Q: The target is the preprotein translocase subunit SecB from Lachnospiraceae: MVSSFQFSNPSLLKLSFALNNGFETEDASQINISLESHVETQPGPEKNSAVVVLNLLIGKKDDSSPFFIEAEEAALFRWNPEKVDAEHSEKLLKQNAPALLLSYLRPTISLITSASPYAAYDIPFMNFTE

The starting nanobody is: QVQLQESGGGLVQAGGSLTLSCAVSGLTSSSAAVGWFRQAPGKEREFVAAIRWSVGSTYYTDSVKGRFTISRDNAKNTVFLQMNSLKPEDTAVYYCAAVQYLLLPYVADPGYYNYWGQGTQVTVSS

Co-folded model of the target and the binder:
Amino acid sequence: MVSSFQFSNPSLLKLSFALNNGFETEDASQINISLESHVETQPGPEKNSAVVVLNLLIGKKDDSSPFFIEAEEAALFRWNPEKVDAEHSEKLLKQNAPALLLSYLRPTISLITSASPYAAYDIPFMNFTE
Amino acid sequence: QVQLQESGGGLVQAGGSLTLSCAVSGLTSSSAAVGWFRQAPGKEREFVAAIRWSVGSTYYTDSVKGRFTISRDNAKNTVFLQMNSLKPEDTAVYYCAAVQYLLLPYVADPGYYNYWGQGTQVTVSS
């Protein structure tokens, strides 16, 4: 059965990748890469719609990290107001929508990092409940 | 938050020119856009032109291509609509509108823009 919460037009809004040429490690299997996320919501064309934007920062711009990545994905989300009330829609936009957007970023991040001198970076599970 | 103020409307004879201005504040996203829409009496609001805030890409409705130019000043606080070869059918209230995150398929959809100015009247006499 198709969900009462739907999306359209998933779009990559920003993608940047840069190596930190001064990064050095004695153990490539132990590279620790930081991950930050930011979520924003913009009202859509209808009352029961919104654009959700997920921004990821992966690594640091200095030599403590092998690379730095910024990525931004967005989509328009819509829901059936007869089945999803205001409190429920707020939760879906803050949790389910970012999780969906992350699913579009995962293969992109894996692909670009696999082209680097390092092993592909796979984004871990992320908690959007807070 | 985002604020928009139009200016530059007025009365002009057919074949004439007019420049509209929109003072913009509060746009923070590299994906933001500013658009011009117009509404003639008894008609629905229609898309005229838009510009992407950071990269400067422009979009036009077919009826104004080659006659209208949308641009942004170097201070990046003002959007202009240069209207040349004006026709009586260009008579309308012109609205400046903005959105923080443009998804390109919606560039011409007025419902997609979250912020609107008060509008400025343009009247083209024959």

A: Structures and outcomes alike are computed predictions, with nothing measured in a lab.

Q: Numbering each chain sequentially, what do the nanobody swaps S31R and Y112F do?

A: They are predicted to be severely damaging. In the starting design, our first reference, Ser31 in CDR1 lies against target Leu13, and Tyr112 in CDR3 against target Val51. The mutant cannot be placed reliably on SecB, so its contacts offer no explanation.

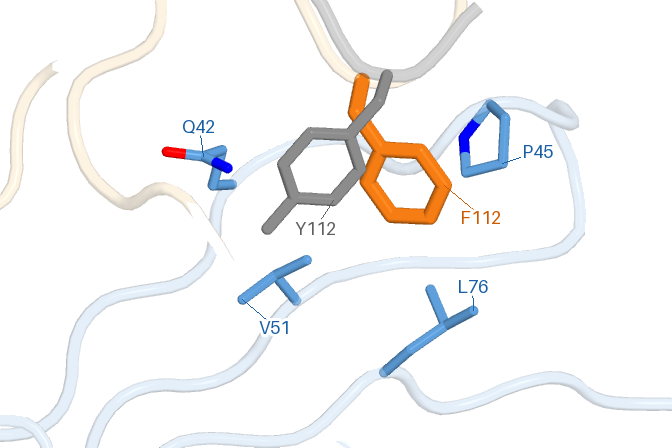
Y112F beside target Gln42, Pro45, Val51 and Leu76, with the old side chain gray, the new one orange and target residues blue. These views use one predicted model apiece and draw its polar contacts as dashes; the text counts only contacts that most of the models share.

Q: What about V99I and L102Q in CDR3?

A: This mutant underperforms badly in silico. Val99 only grazes target Gln42, as Leu102 does target Leu13, yet replacing both leaves no trustworthy complex. They may help shape the loop.

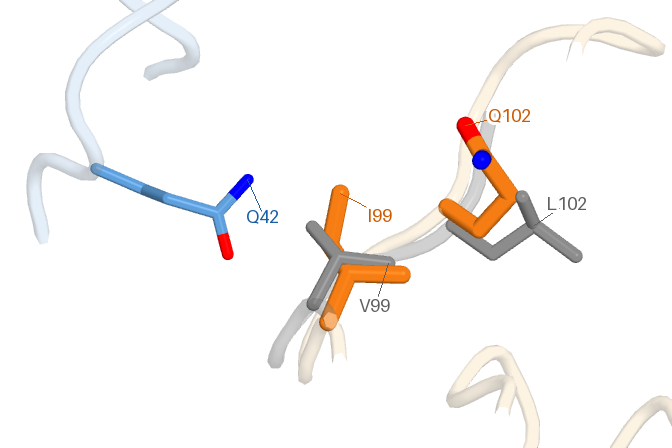
V99I and L102Q, shown with target Gln42.

Q: And S30D with Y112F?

A: The pair is predicted to be advantageous and becomes the reference. Ser30 hardly reaches target Lys14, whereas negatively charged Asp30 rests against it and forms a salt bridge. Without its hydroxyl, the ring at 112 moves its contact from target Val51 to Pro45. Neither swap is isolated, but Phe112's presence here suggests that Arg31 is the first mutant's problem.

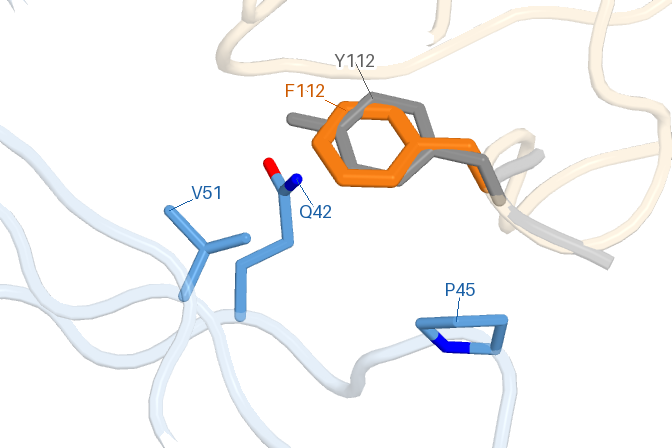
Y112F near target Gln42, Pro45 and Val51.

Q: How do Y101E and N114W fare on that reference?

A: A much weaker binder is expected. Tyr101 lies across target Glu40, Gln42 and Val53, with a backbone hydrogen bond to Gln42, while Asn114 hydrogen-bonds to the backbone of target Pro43. The mutant's placement is uncertain, but a glutamate near Glu40 could be repelled, and tryptophan may be too bulky.

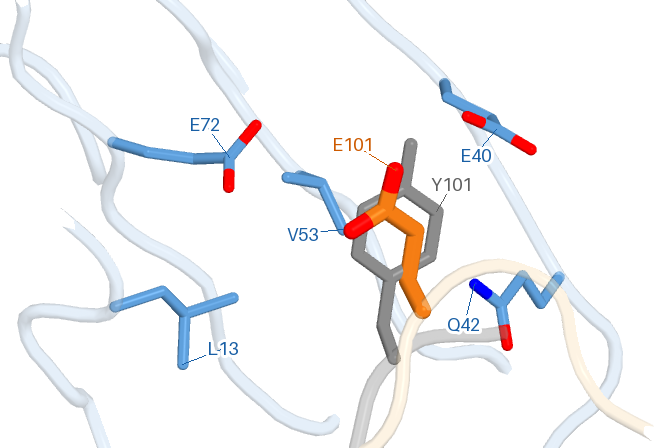
Y101E among target Leu13, Glu40, Gln42, Val53 and Glu72.

Q: What happens with D30S and N114D?

A: The mutant underperforms by a wide margin in silico. Returning to Ser30 removes the salt bridge to target Lys14. Asp114 only brushes target Gln42 and Pro43 and loses the hydrogen bond, plausibly because aspartate cannot donate one to a backbone carbonyl. Either loss could matter.

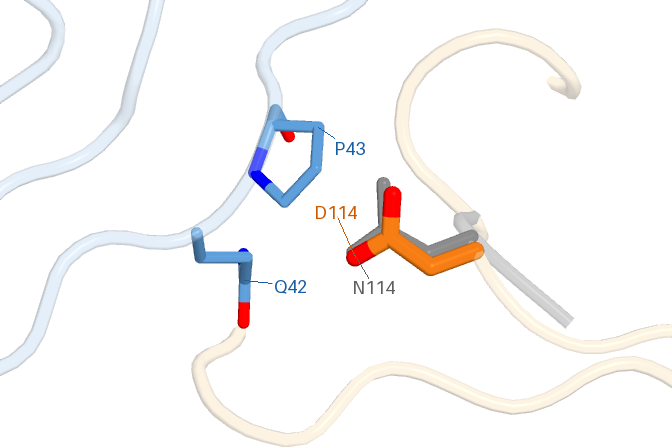
N114D beside target Gln42 and Pro43.

Q: And G111V with N114R?

A: These swaps are predicted to be very damaging. Val111 settles against target Pro45, which Gly111 only skims, and Arg114 touches target Pro43 without asparagine's hydrogen bond. Elsewhere, the binder's Tyr101 trades packing against target Glu40 for a hydrogen bond. The new contacts may not make up for losing the Pro43 bond or glycine's flexibility.

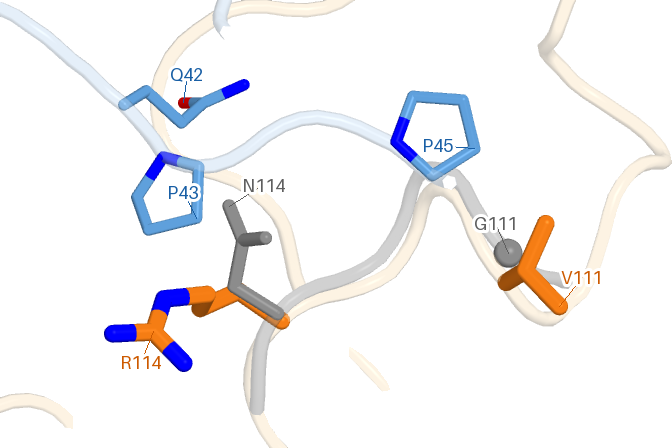
N114R and G111V near target Gln42, Pro43 and Pro45.

Q: What do Y101W and F112Y do?

A: The mutant is expected to be a weaker binder. Trp101 keeps tyrosine's contacts, and Tyr112 reaches target Val51 and Leu76 as well as Pro45, though the binder's Pro105 loses contact with target Asn9. With so much retained, the contacts do not clearly explain the decline.

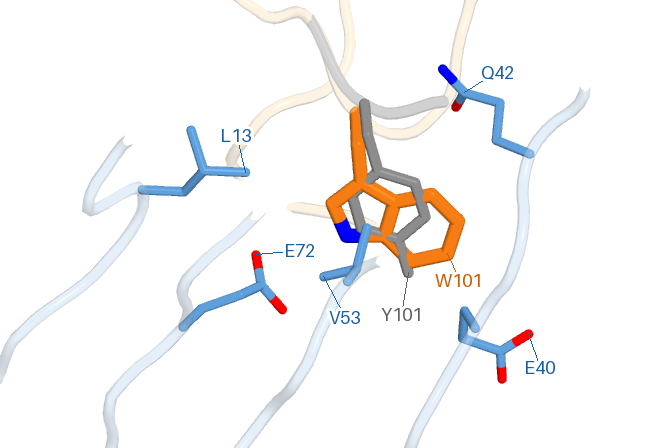
Y101W among target Leu13, Glu40, Gln42, Val53 and Glu72.

Q: How about S31R with G111D?

A: In silico it underperforms heavily, yielding no dependable complex. In the reference, Ser31 hydrogen-bonds to target Glu72, and Gly111 sits at the edge of target Gly44 and Pro45. Arginine might seem a natural partner for glutamate, but both Arg31 mutants fare poorly, hinting at limited room, although each carries another swap.

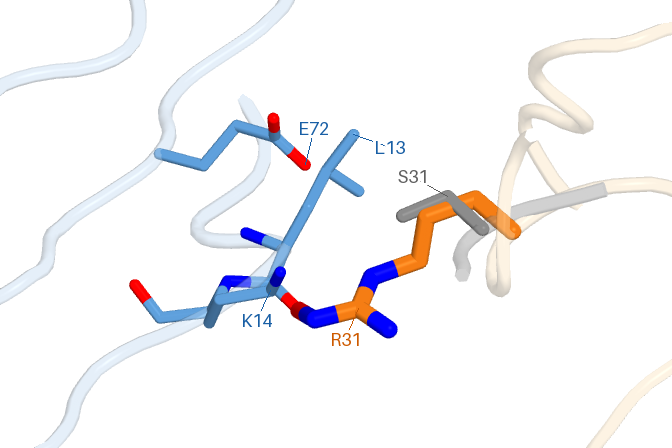
S31R near target Leu13, Lys14 and Glu72.

Q: And Y106F with F112Y?

A: Together they are predicted to be damaging. Phe106 still lies against target Asn9 and Leu76 but lacks Tyr106's hydrogen bonds to target Ser8 and Asn9. Tyr112 adds contact with target Val51, while the binder's Pro105 again leaves Asn9. Both mutants that restore Tyr112 decline, so the missing hydroxyl at 106 cannot take sole blame.

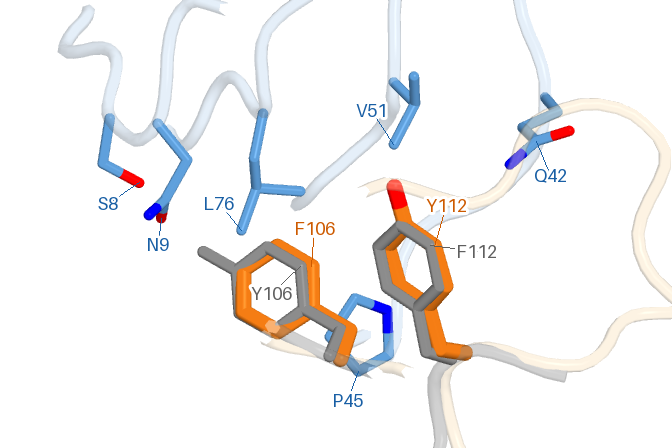
Y106F and F112Y with target Ser8, Asn9, Pro45, Val51 and Leu76.

Q: What comes of L102Y and L103N?

A: The expectation is a far weaker binder. Leu102 is peripheral, but Leu103 sits on a hydrophobic patch formed by target Val51, Ala75 and Leu76. No reliable arrangement emerges for the mutant. Polar asparagine probably suits that patch poorly, and Tyr102 may also disturb the loop.

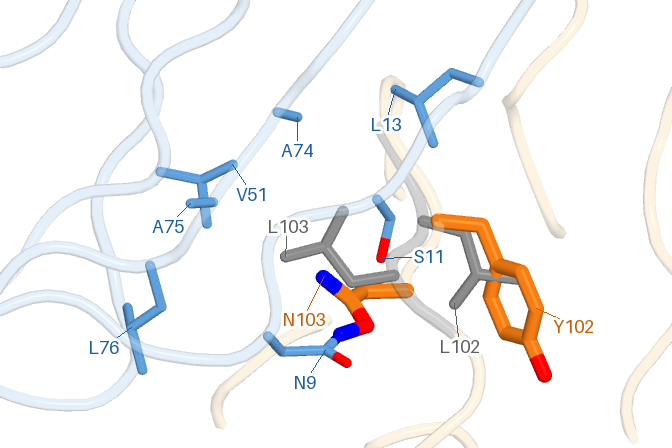
L103N and L102Y with target Leu13, Val51, Ala74, Ala75 and Leu76.

Q: What about V99A and N114Q?

A: This pair is predicted to be highly damaging. Gln114 keeps the bond to target Pro43 and adds packing and a hydrogen bond with target Gln42. However, Ala99 loses valine's light touch on Gln42, and the binder's Leu103 comes off target Val51. The loop may shift at a cost that outweighs the added contacts.

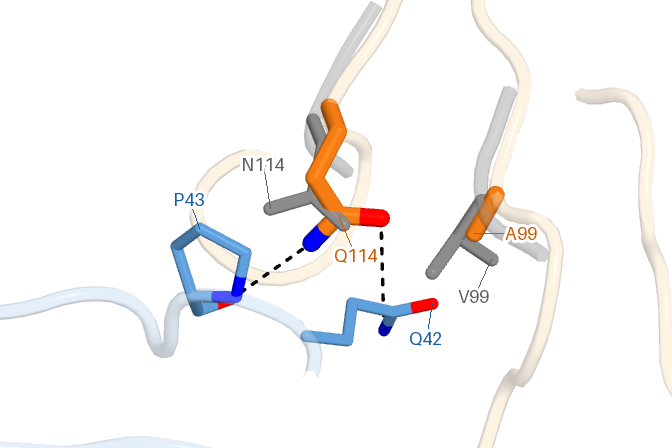
N114Q and V99A beside target Gln42 and Pro43.

Q: And L104P with P105E?

A: This mutant outperforms the reference in silico, so both swaps carry forward. Leu104 has no consistent contact, while Pro104 grazes target Ser11 and Leu13. Glu105 only brushes target Asn9 and Ser11, giving up Pro105's packing against Asn9. The binder's Tyr101 gains contact with target Glu72, but its Tyr106 loses hold of target Ser8 and Asn9. These contacts do not readily explain the gain; moving the proline may favor a better loop shape.

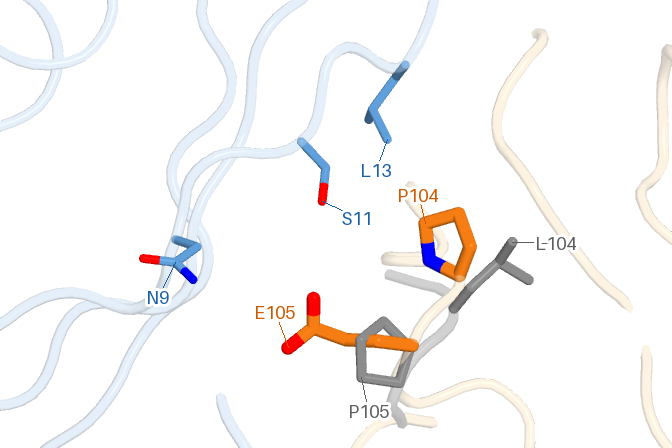
P105E and L104P near target Asn9, Ser11 and Leu13.

Q: From there, what do L103I and E105I do?

A: A stronger binder is expected, and it becomes the reference. Ile103 keeps leucine's contacts with target Val51, Ala74 and Ala75 but gives up Leu76. Ile105 rests against target Asn9, and the binder's Tyr106 regains its hydrogen bond to Asn9 and packs against Asn9 and Leu76. The isoleucines may together seat this stretch more snugly.

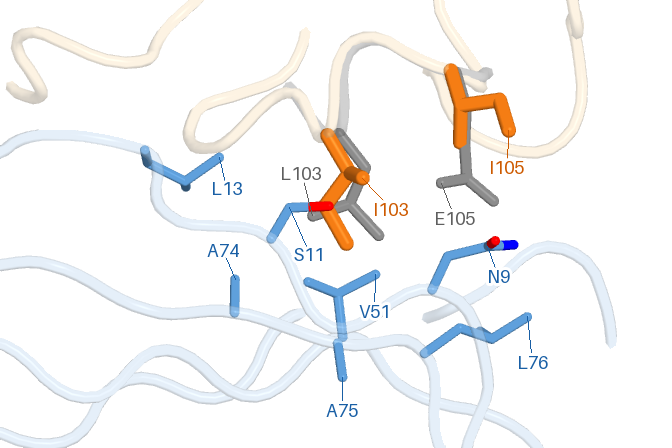
L103I and E105I with target Asn9, Val51, Ala74, Ala75 and Leu76.

Q: How do I103V and Y106I fare?

A: They underperform sharply in silico. The shorter Val103 loses isoleucine's packing and only skims target Asn9, Ser11 and Val51. Ile106 makes no lasting contact, where tyrosine engages target Asn9 and Leu76. Hydrophobicity without sufficient reach seems not to be enough.

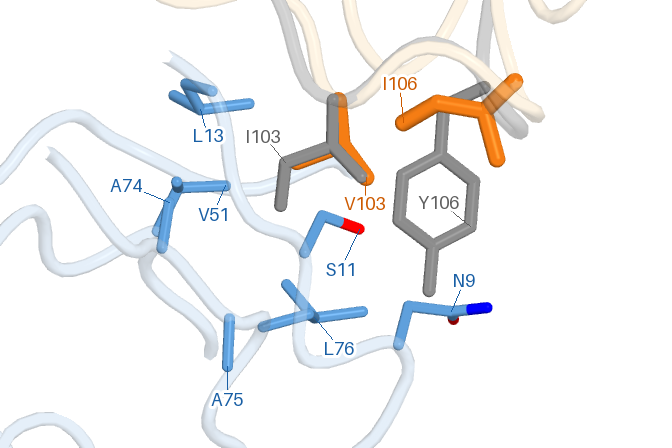
I103V and Y106I with target Asn9, Ser11, Val51 and Leu76.

Q: And Y101F with F112T?

A: The combination is predicted to be strongly damaging. Phe101 preserves tyrosine's contacts, and the binder's Tyr106 gains a hydrogen bond to target Ser8. But Phe112 covers target Pro45, Val51 and Leu76 in this reference, whereas Thr112 scarcely reaches Pro45. That loss is the likelier cause, though it is not isolated.

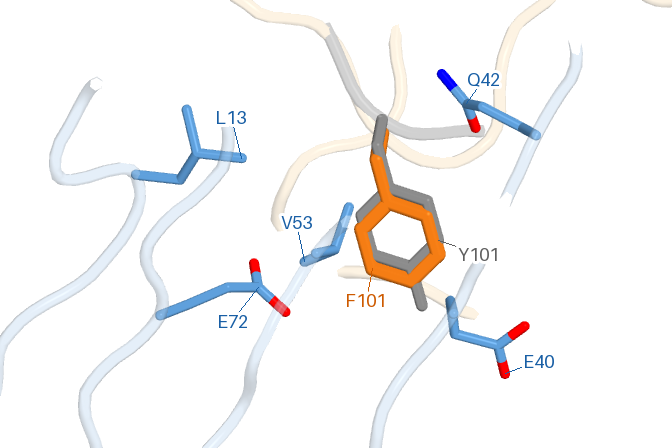
Y101F among target Leu13, Glu40, Gln42, Val53 and Glu72.

Q: What about S31I and F112L?

A: This mutant is expected to be a much weaker binder, and its position on SecB is unresolved. Isoleucine's side chain cannot reproduce Ser31's hydrogen bond to target Glu72, and leucine may cover target Pro45, Val51 and Leu76 less well than a flat ring.

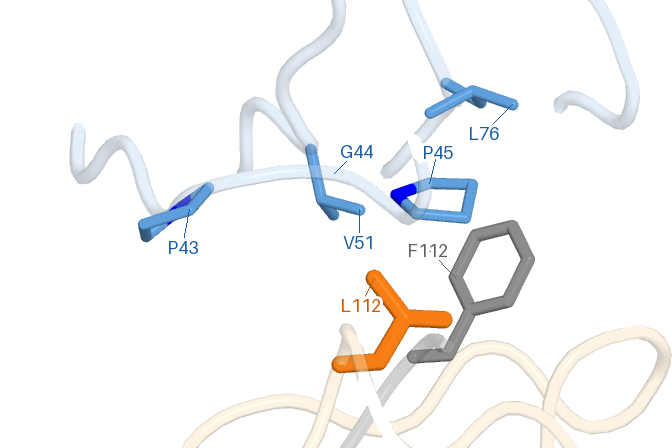
F112L near target Pro43, Gly44, Pro45, Val51 and Leu76.

Q: Which design is best overall?

A: The one carrying S30D, L103I, L104P, P105I and Y112F, which far outperforms the start in silico and has a confidently predicted interface: QVQLQESGGGLVQAGGSLTLSCAVSGLTSDSAAVGWFRQAPGKEREFVAAIRWSVGSTYYTDSVKGRFTISRDNAKNTVFLQMNSLKPEDTAVYYCAAVQYLIPIYVADPGFYNYWGQGTQVTVSS

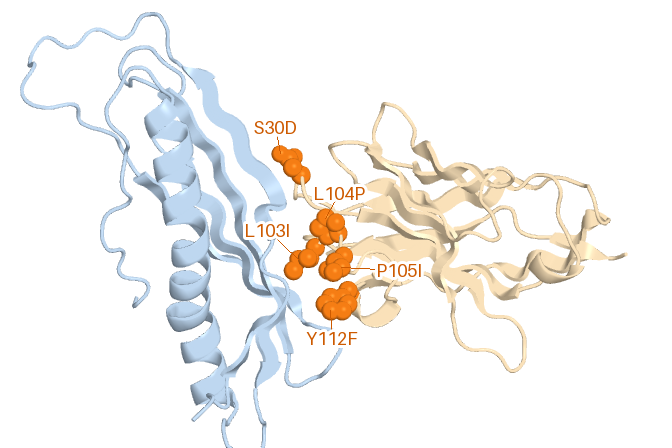
The final complex, with the target pale blue, the binder pale orange and side chains that differ from the start as orange spheres.

Q: So what does this target want from a binder?

A: Since the swaps come in pairs, individual preferences are inferences. In CDR1, the predictions favor an acidic Asp30 opposite target Lys14 and a small, polar Ser31 bonding to target Glu72.

CDR3 carries most of the interface. The predictions favor aromatic Tyr101 across target Glu40, Gln42, Val53 and Glu72, and hydrophobic Ile103 on target Val51, Ala74 and Ala75. Pro104 with Ile105 appears to suit the loop near target Asn9, where Tyr106 supplies both a ring and a hydrogen bond. Phe112 covers target Pro45, Val51 and Leu76, and Asn114 offers a short amide to the backbone of target Pro43.

The predictions disfavor mutants with bulk at 31, charge at 101, smaller or polar side chains at 103, or no ring at 106 or 112. Every mutant replacing Asn114 fares poorly, as do those altering Val99, Leu102 or Gly111, so even a residue that hardly meets the target may not be free to change.